Researcher: The target is a WhiB family transcriptional regulator from Mycolicibacterium, with this sequence: MADTASGQPKTRVTGLCRYDDPDKWFPRHPVPRARVIRICNNCPFQPQCAQAALELAETDGVWAGVQLPGDRAEDSEMDAARDKLHKIAVRPLPPPEFKRRSDIAAAMRFVAAEQRKFAQAWNDAHDENHRRRAITSRKEQISA

The starting design is a 68-residue minibinder: NSISKKSLKKQLKRIKKTYGKKIEAHPKVKKIFDLLEKELKSGGSDESDLKILSKILNDLEKILKILA

How does it sit on the target?

Modeller: Every structure and binding outcome here is computed, and none comes from measurement. The binder uses its second and third helices. On helix 2, Lys28, Val29 and Ile32 gather around target Phe110, with Ile32 also touching Ala107. Binder Leu35 rests on target Asp103 and Ile104, and binder Glu39 forms a salt bridge with target Arg100.

On helix 3, Ser48 and Lys51 lie against target Arg38, while Asp49 hydrogen-bonds to target Asn42 and Ile52 leans on that same residue. Further along, Ile56 meets target Ala107 and Met108, Asp59 meets target Val111 and Gln115, Ile63 meets target Val111 and Glu114, and Ile66 reaches target Phe118.

Researcher: The first step is Ile52→Glu in the binder. For binding, is that an upgrade or a downgrade?

Modeller: A predicted downgrade. Ile52 sits on helix 3 against target Asn42, whereas the glutamate variant cannot be placed reliably. Putting a charge where a hydrophobic side chain was probably costs both packing and hydration. The starting design remains the parent sequence, the one each replacement is made in and judged against.

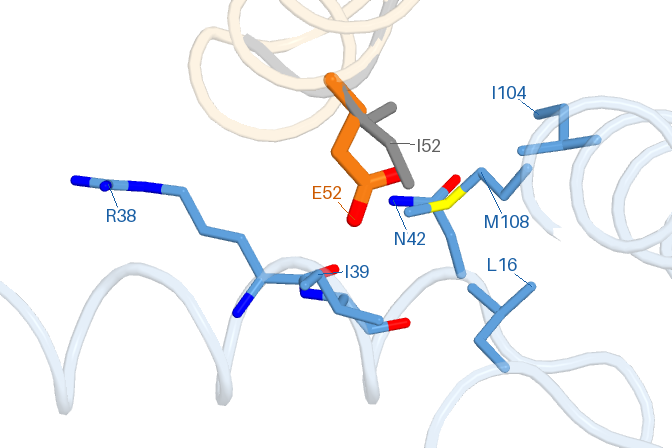
Ile52→Glu laid onto the parent's pose, with the old side chain gray, the new one orange, and target residues including Leu16, Asn42, Ile104 and Met108 blue. Throughout, dashed lines are the polar contacts of just the one model drawn; a bond that most other predictions lack is treated as absent in the text.

Researcher: Is the effect of Glu39→Gln on affinity positive, negative or null?

Modeller: Negative, as modelled. Glu39 on helix 2 pairs with the positive charge of target Arg100. Glutamine has nearly the same shape but is neutral, which suggests that the charge matters, although the variant's own contacts are uncertain.

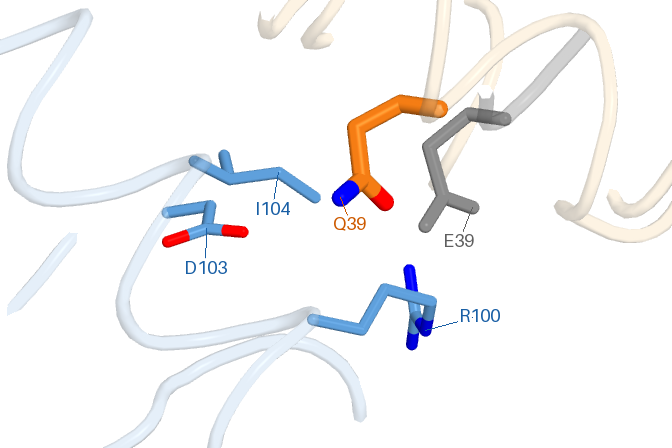
Glu39→Gln beside target Arg100, Asp103 and Ile104.

Researcher: How does Lys28→Ile look for binding?

Modeller: Poor; predicted binding deteriorates. Lys28 on helix 2 lies against the ring of target Phe110, and no dependable arrangement emerges with isoleucine. A shorter, branched side chain may not follow the ring as lysine's flexible chain does.

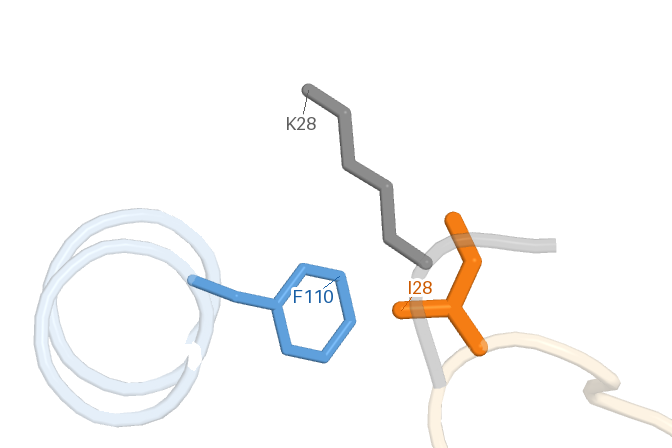
Lys28→Ile with target Phe110.

Researcher: Does Ser2→Lys reduce how well the binder holds onto the target?

Modeller: No, the predicted hold is about the same. Ser2 is in a loop at the binder's N-terminus and has no lasting contact with the target, so there is presumably little to lose. The lysine variant's placement is uncertain, and it is not carried forward.

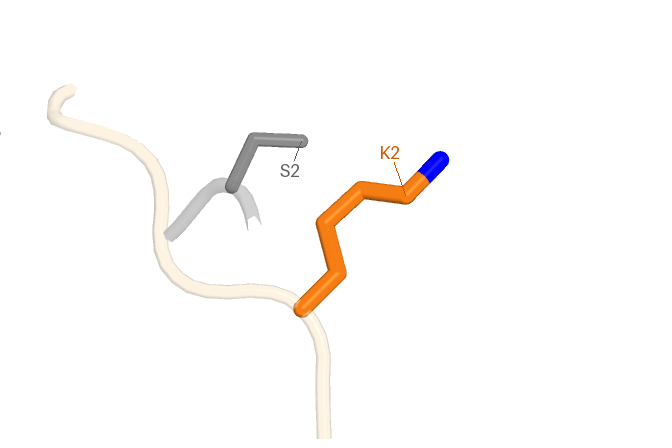
Ser2→Lys laid onto the parent's pose, with no target residue near enough to draw.

Researcher: Is the Ile63→Phe variant an upgrade or a downgrade?

Modeller: A downgrade in computed binding. Ile63 on helix 3 fits against target Val111 and Glu114. Phenylalanine is also hydrophobic, but its rigid ring may be too bulky there. With no trustworthy pose for the variant, that remains an inference.

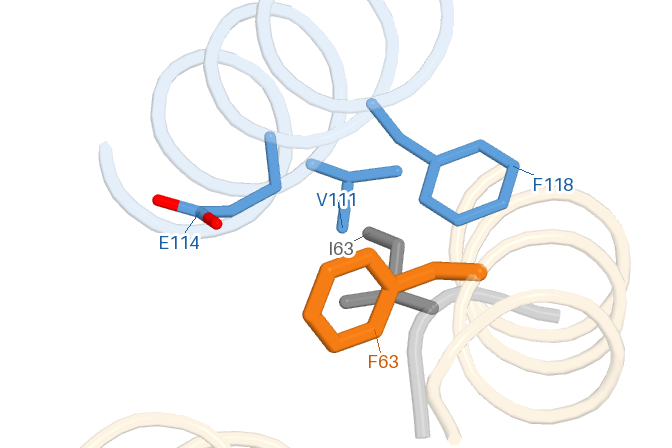
Ile63→Phe among target Val111, Glu114 and Phe118.

Researcher: And Glu39→Trp: positive, negative or null for affinity?

Modeller: Negative, by prediction. Tryptophan cannot reproduce glutamate's salt bridge to target Arg100. An aromatic ring can stack on arginine, but no convincing complex appears here. Together with the glutamine result, this points to a need for negative charge at binder position 39.

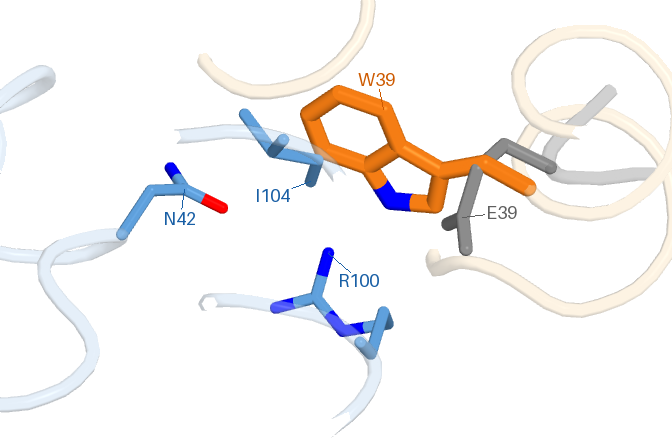
Glu39→Trp overlaid on the parent's pose, near target Asn42, Arg100 and Ile104.

Researcher: How does binding look with Lys28→Arg?

Modeller: Poor; it is expected to weaken. Lysine touches target Phe110, and where arginine would settle is unclear. Since arginine keeps the positive charge, charge alone seems insufficient. Lysine's slender shape, which neither arginine nor isoleucine shares, may be what suits this spot.

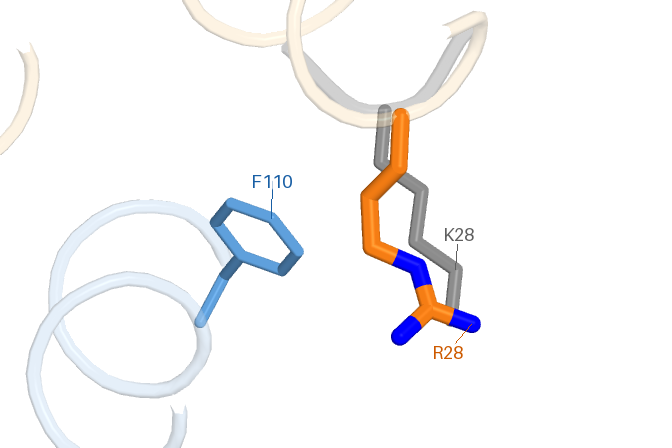
Lys28→Arg superimposed on the parent's pose beside target Phe110.

Researcher: Does Ile32→Met loosen the binder's hold?

Modeller: Yes, the modelled hold is reduced. Ile32 on helix 2 covers target Ala107 and Phe110, a nonpolar patch suited to a compact hydrophobic side chain. The methionine variant has no well-defined pose; its longer, more mobile chain may fill that space less neatly.

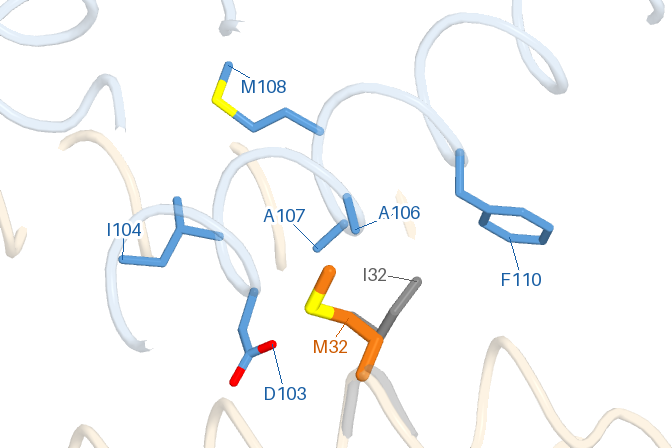
Ile32→Met laid onto the parent's pose, with target residues including Ile104, Ala107 and Phe110.

Researcher: For binding, is Ile63→Asp an upgrade or a downgrade?

Modeller: A predicted downgrade. Isoleucine's contacts with target Val111 and Glu114 give way to an uncertain interface. Aspartate offers little nonpolar surface to the valine and could repel the glutamate. Given the phenylalanine result, both size and hydrophobicity appear to count at binder position 63.

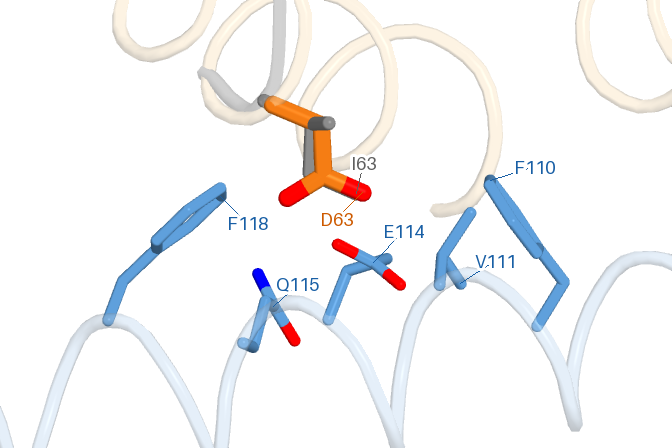
Ile63→Asp overlaid on the parent's pose, with target residues including Val111, Glu114 and Gln115.

Researcher: Is the effect of Leu60→Pro positive, negative or null?

Modeller: Negative for computed affinity. Leu60 only grazes target Phe110 and Val111, and the proline variant cannot be positioned with confidence. Proline lacks the backbone amide hydrogen that a helix uses for bonding, so it may distort helix 3. The leucine side chain itself may also be missed.

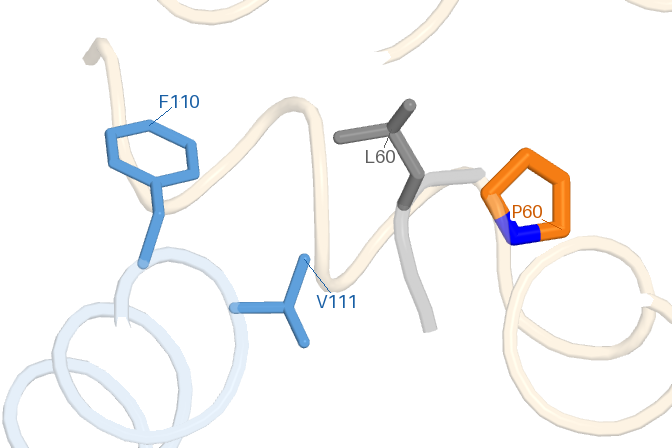
Leu60→Pro set on the parent's pose, near target Phe110 and Val111.

Researcher: How does Ile56→Met look?

Modeller: Poor; modelled binding deteriorates. Ile56, midway along helix 3, nestles against target Ala107 and Met108. Methionine's contacts are unresolved, but as at binder position 32, this nonpolar surface seems to prefer a compact, branched partner to a flexible one.

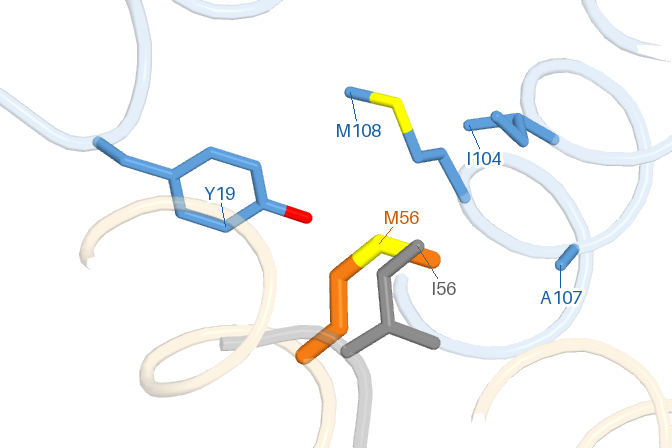
Ile56→Met among target Tyr19, Ile104, Ala107 and Met108.

Researcher: Does Ser48→Glu reduce the hold on the target?

Modeller: Yes, the hold is predicted to fall. Ser48, early in helix 3, touches target Arg38. Glutamate might seem a natural partner for arginine, yet the variant yields no reliable pose in which to see such a pairing. The contacts do not explain this result.

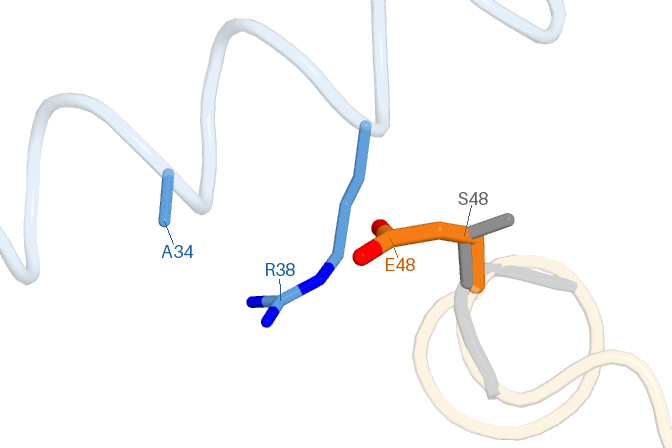
Ser48→Glu superimposed on the parent's pose, with target Ala34 and Arg38.

Researcher: Is Leu35→Trp an upgrade or a downgrade?

Modeller: A downgrade in expected binding. Leu35 on helix 2 lies against target Asp103 and Ile104. The variant's binding arrangement is unsettled, but tryptophan's much larger ring system plausibly crowds the facing helices. The parent sequence is still the starting design.

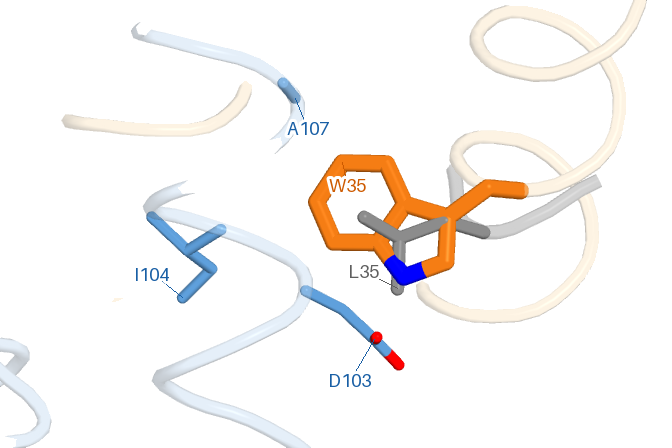
Leu35→Trp beside target Asp103, Ile104 and Ala107.

Researcher: Is the effect of Lys51→Glu on affinity positive, negative or null?

Modeller: Positive, and the predicted gain is large. Lys51 on helix 3 holds a positive charge close to target Arg38, which is also positive. Glutamate forms a salt bridge with that arginine instead, and the binder's pose shifts. Turning repulsion into attraction is the likely reason, though the repositioning may contribute. Glutamate at binder position 48 brings no such benefit, so where the acid sits seems to matter. This variant becomes the parent sequence.

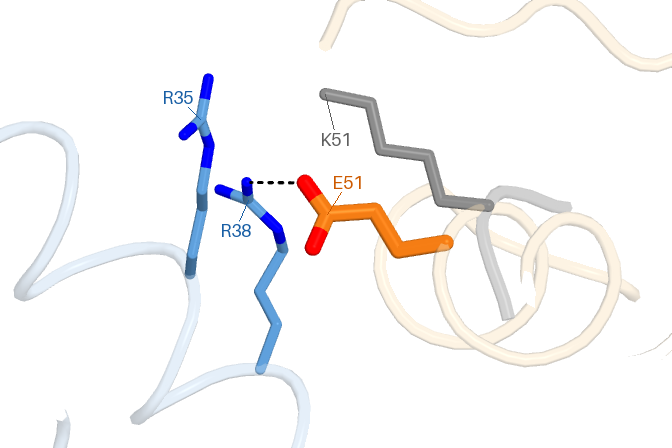
Lys51→Glu with target Arg35 and Arg38.

Researcher: On that parent sequence, how does Gly43→Arg look for binding?

Modeller: Unremarkable, with predicted binding essentially unchanged. Position 43 is in the loop between binder helices 2 and 3, and neither glycine nor arginine keeps a consistent contact with the target. The added charge apparently finds no partner, and glycine stays.

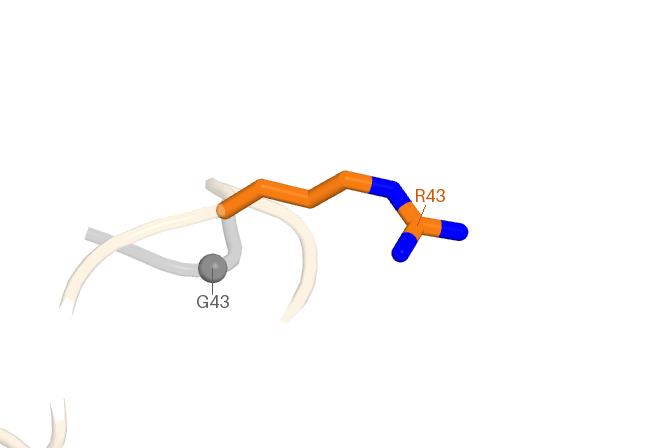
Gly43→Arg, with no target residue close enough to show.

Researcher: Does Leu35→Met weaken the binder's hold?

Modeller: No, the computed hold is much the same. In this parent sequence Leu35 touches target Asp103, and methionine reaches Ile104 as well. Elsewhere, the hydrogen bond from binder Asp59 to target Gln115 disappears. These changes may offset each other, or both may matter little. Leucine is retained.

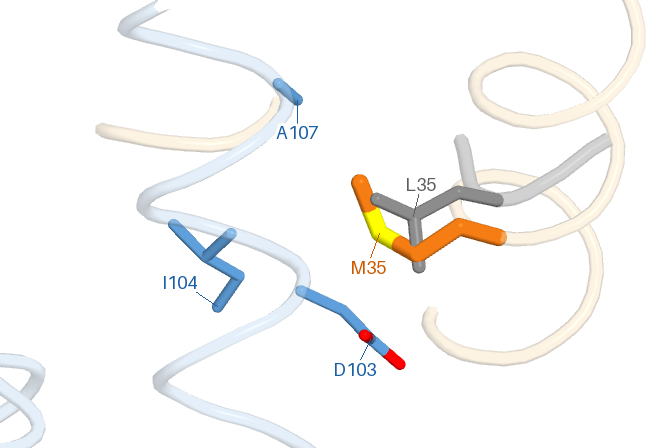
Leu35→Met near target Asp103, Ile104 and Ala107.

Researcher: For binding, is Asp59→Gly an upgrade or a downgrade?

Modeller: A large predicted upgrade. Asp59 on helix 3 rests against target Val111 and Gln115 and hydrogen-bonds to the latter, while glycine hardly brushes either. Elsewhere, binder Leu35 gains contact with target Ile104, and binder Glu51 with target Ile39. Binder Asp49 loses a salt bridge to target Arg100, and binder Ile63 loses contact with target Gln115.

These exchanges do not clearly account for so large a gain, particularly as glycine usually destabilizes helices. Perhaps removing a charged side chain beside the nonpolar valine lets the helices settle together better. Gly59 joins Glu51 in the parent sequence.

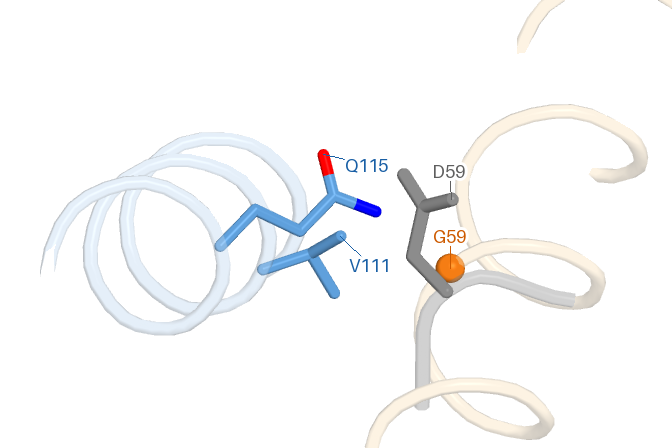
Asp59→Gly facing target Val111 and Gln115.

Researcher: Is Leu60→Arg positive, negative or null for affinity?

Modeller: Strongly negative, as modelled. Leu60 makes only glancing contact with target Val111, yet the arginine variant has no credible placement. So light a contact hardly explains the drop. Since proline also fares worse here, leucine may support the packing of the binder's own helices, where a long, charged side chain would be hard to accommodate. The replacement is dropped.

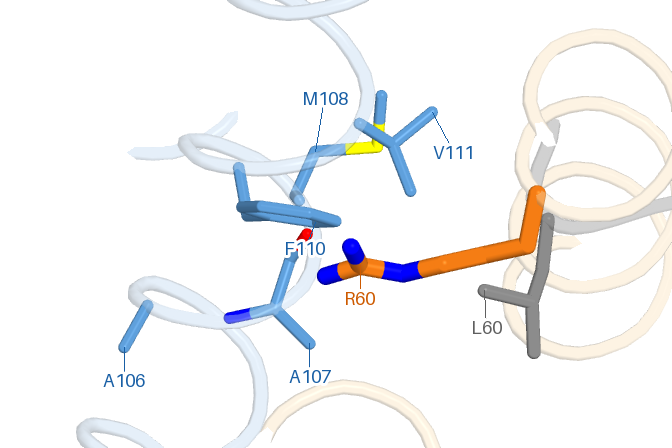
Leu60→Arg laid onto the parent's pose, with target residues including Ala107, Phe110 and Val111.

Researcher: Which design comes out best overall?

Modeller: The one carrying Lys51→Glu and Asp59→Gly. It is predicted to bind far better than the starting design, and its interface is modelled with confidence.

Its sequence is: NSISKKSLKKQLKRIKKTYGKKIEAHPKVKKIFDLLEKELKSGGSDESDLEILSKILNGLEKILKILA

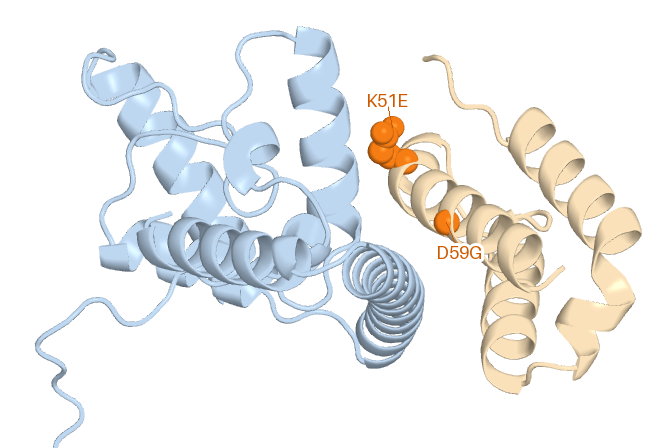
The whole final complex, with the target pale blue, the binder pale orange, and the replacements Lys51→Glu and Asp59→Gly as orange spheres.

Researcher: What does this target want from a binder?

Modeller: The predictions favor a hydrophobic face of moderately sized side chains along the target helix running from Ile104 to Phe118. In the best design, binder Lys28, Val29 and Ile32 surround target Phe110, and binder Leu35 and Leu53 meet target Ile104. Binder Ile52 and Ile56 both cover target Ile104 and Met108, while Ile63 lies on target Phe110, Val111 and Glu114, and Ile66 on target Phe118. Isoleucine is preferred over the alternatives tried at binder positions 32, 52, 56 and 63, and lysine at 28. Position 35 accepts leucine or methionine.

Around that face, they favor complementary polar groups. Binder Glu39 pairs with target Arg100, binder Lys55 pairs with target Asp20, and binder Asp49 hydrogen-bonds to target Asn42, though the latter two binder positions are never varied. Glutamate is strongly favored over lysine at binder position 51. It ends up against target Arg35, Arg38 and Ile39, in a positive neighborhood but without a distinct salt bridge in the final model. At binder position 59, glycine is favored over aspartate despite the lost hydrogen bond.

The predictions argue against a positive charge at binder position 51, losing the acid at 39, adding acids at 48, 52 or 63, large aromatic rings at 35 or 63, and exchanging Leu60 for proline or arginine. Most of those cautions come from variants that still carry Lys51 and have uncertain poses, so the predicted direction is firmer than the explanation.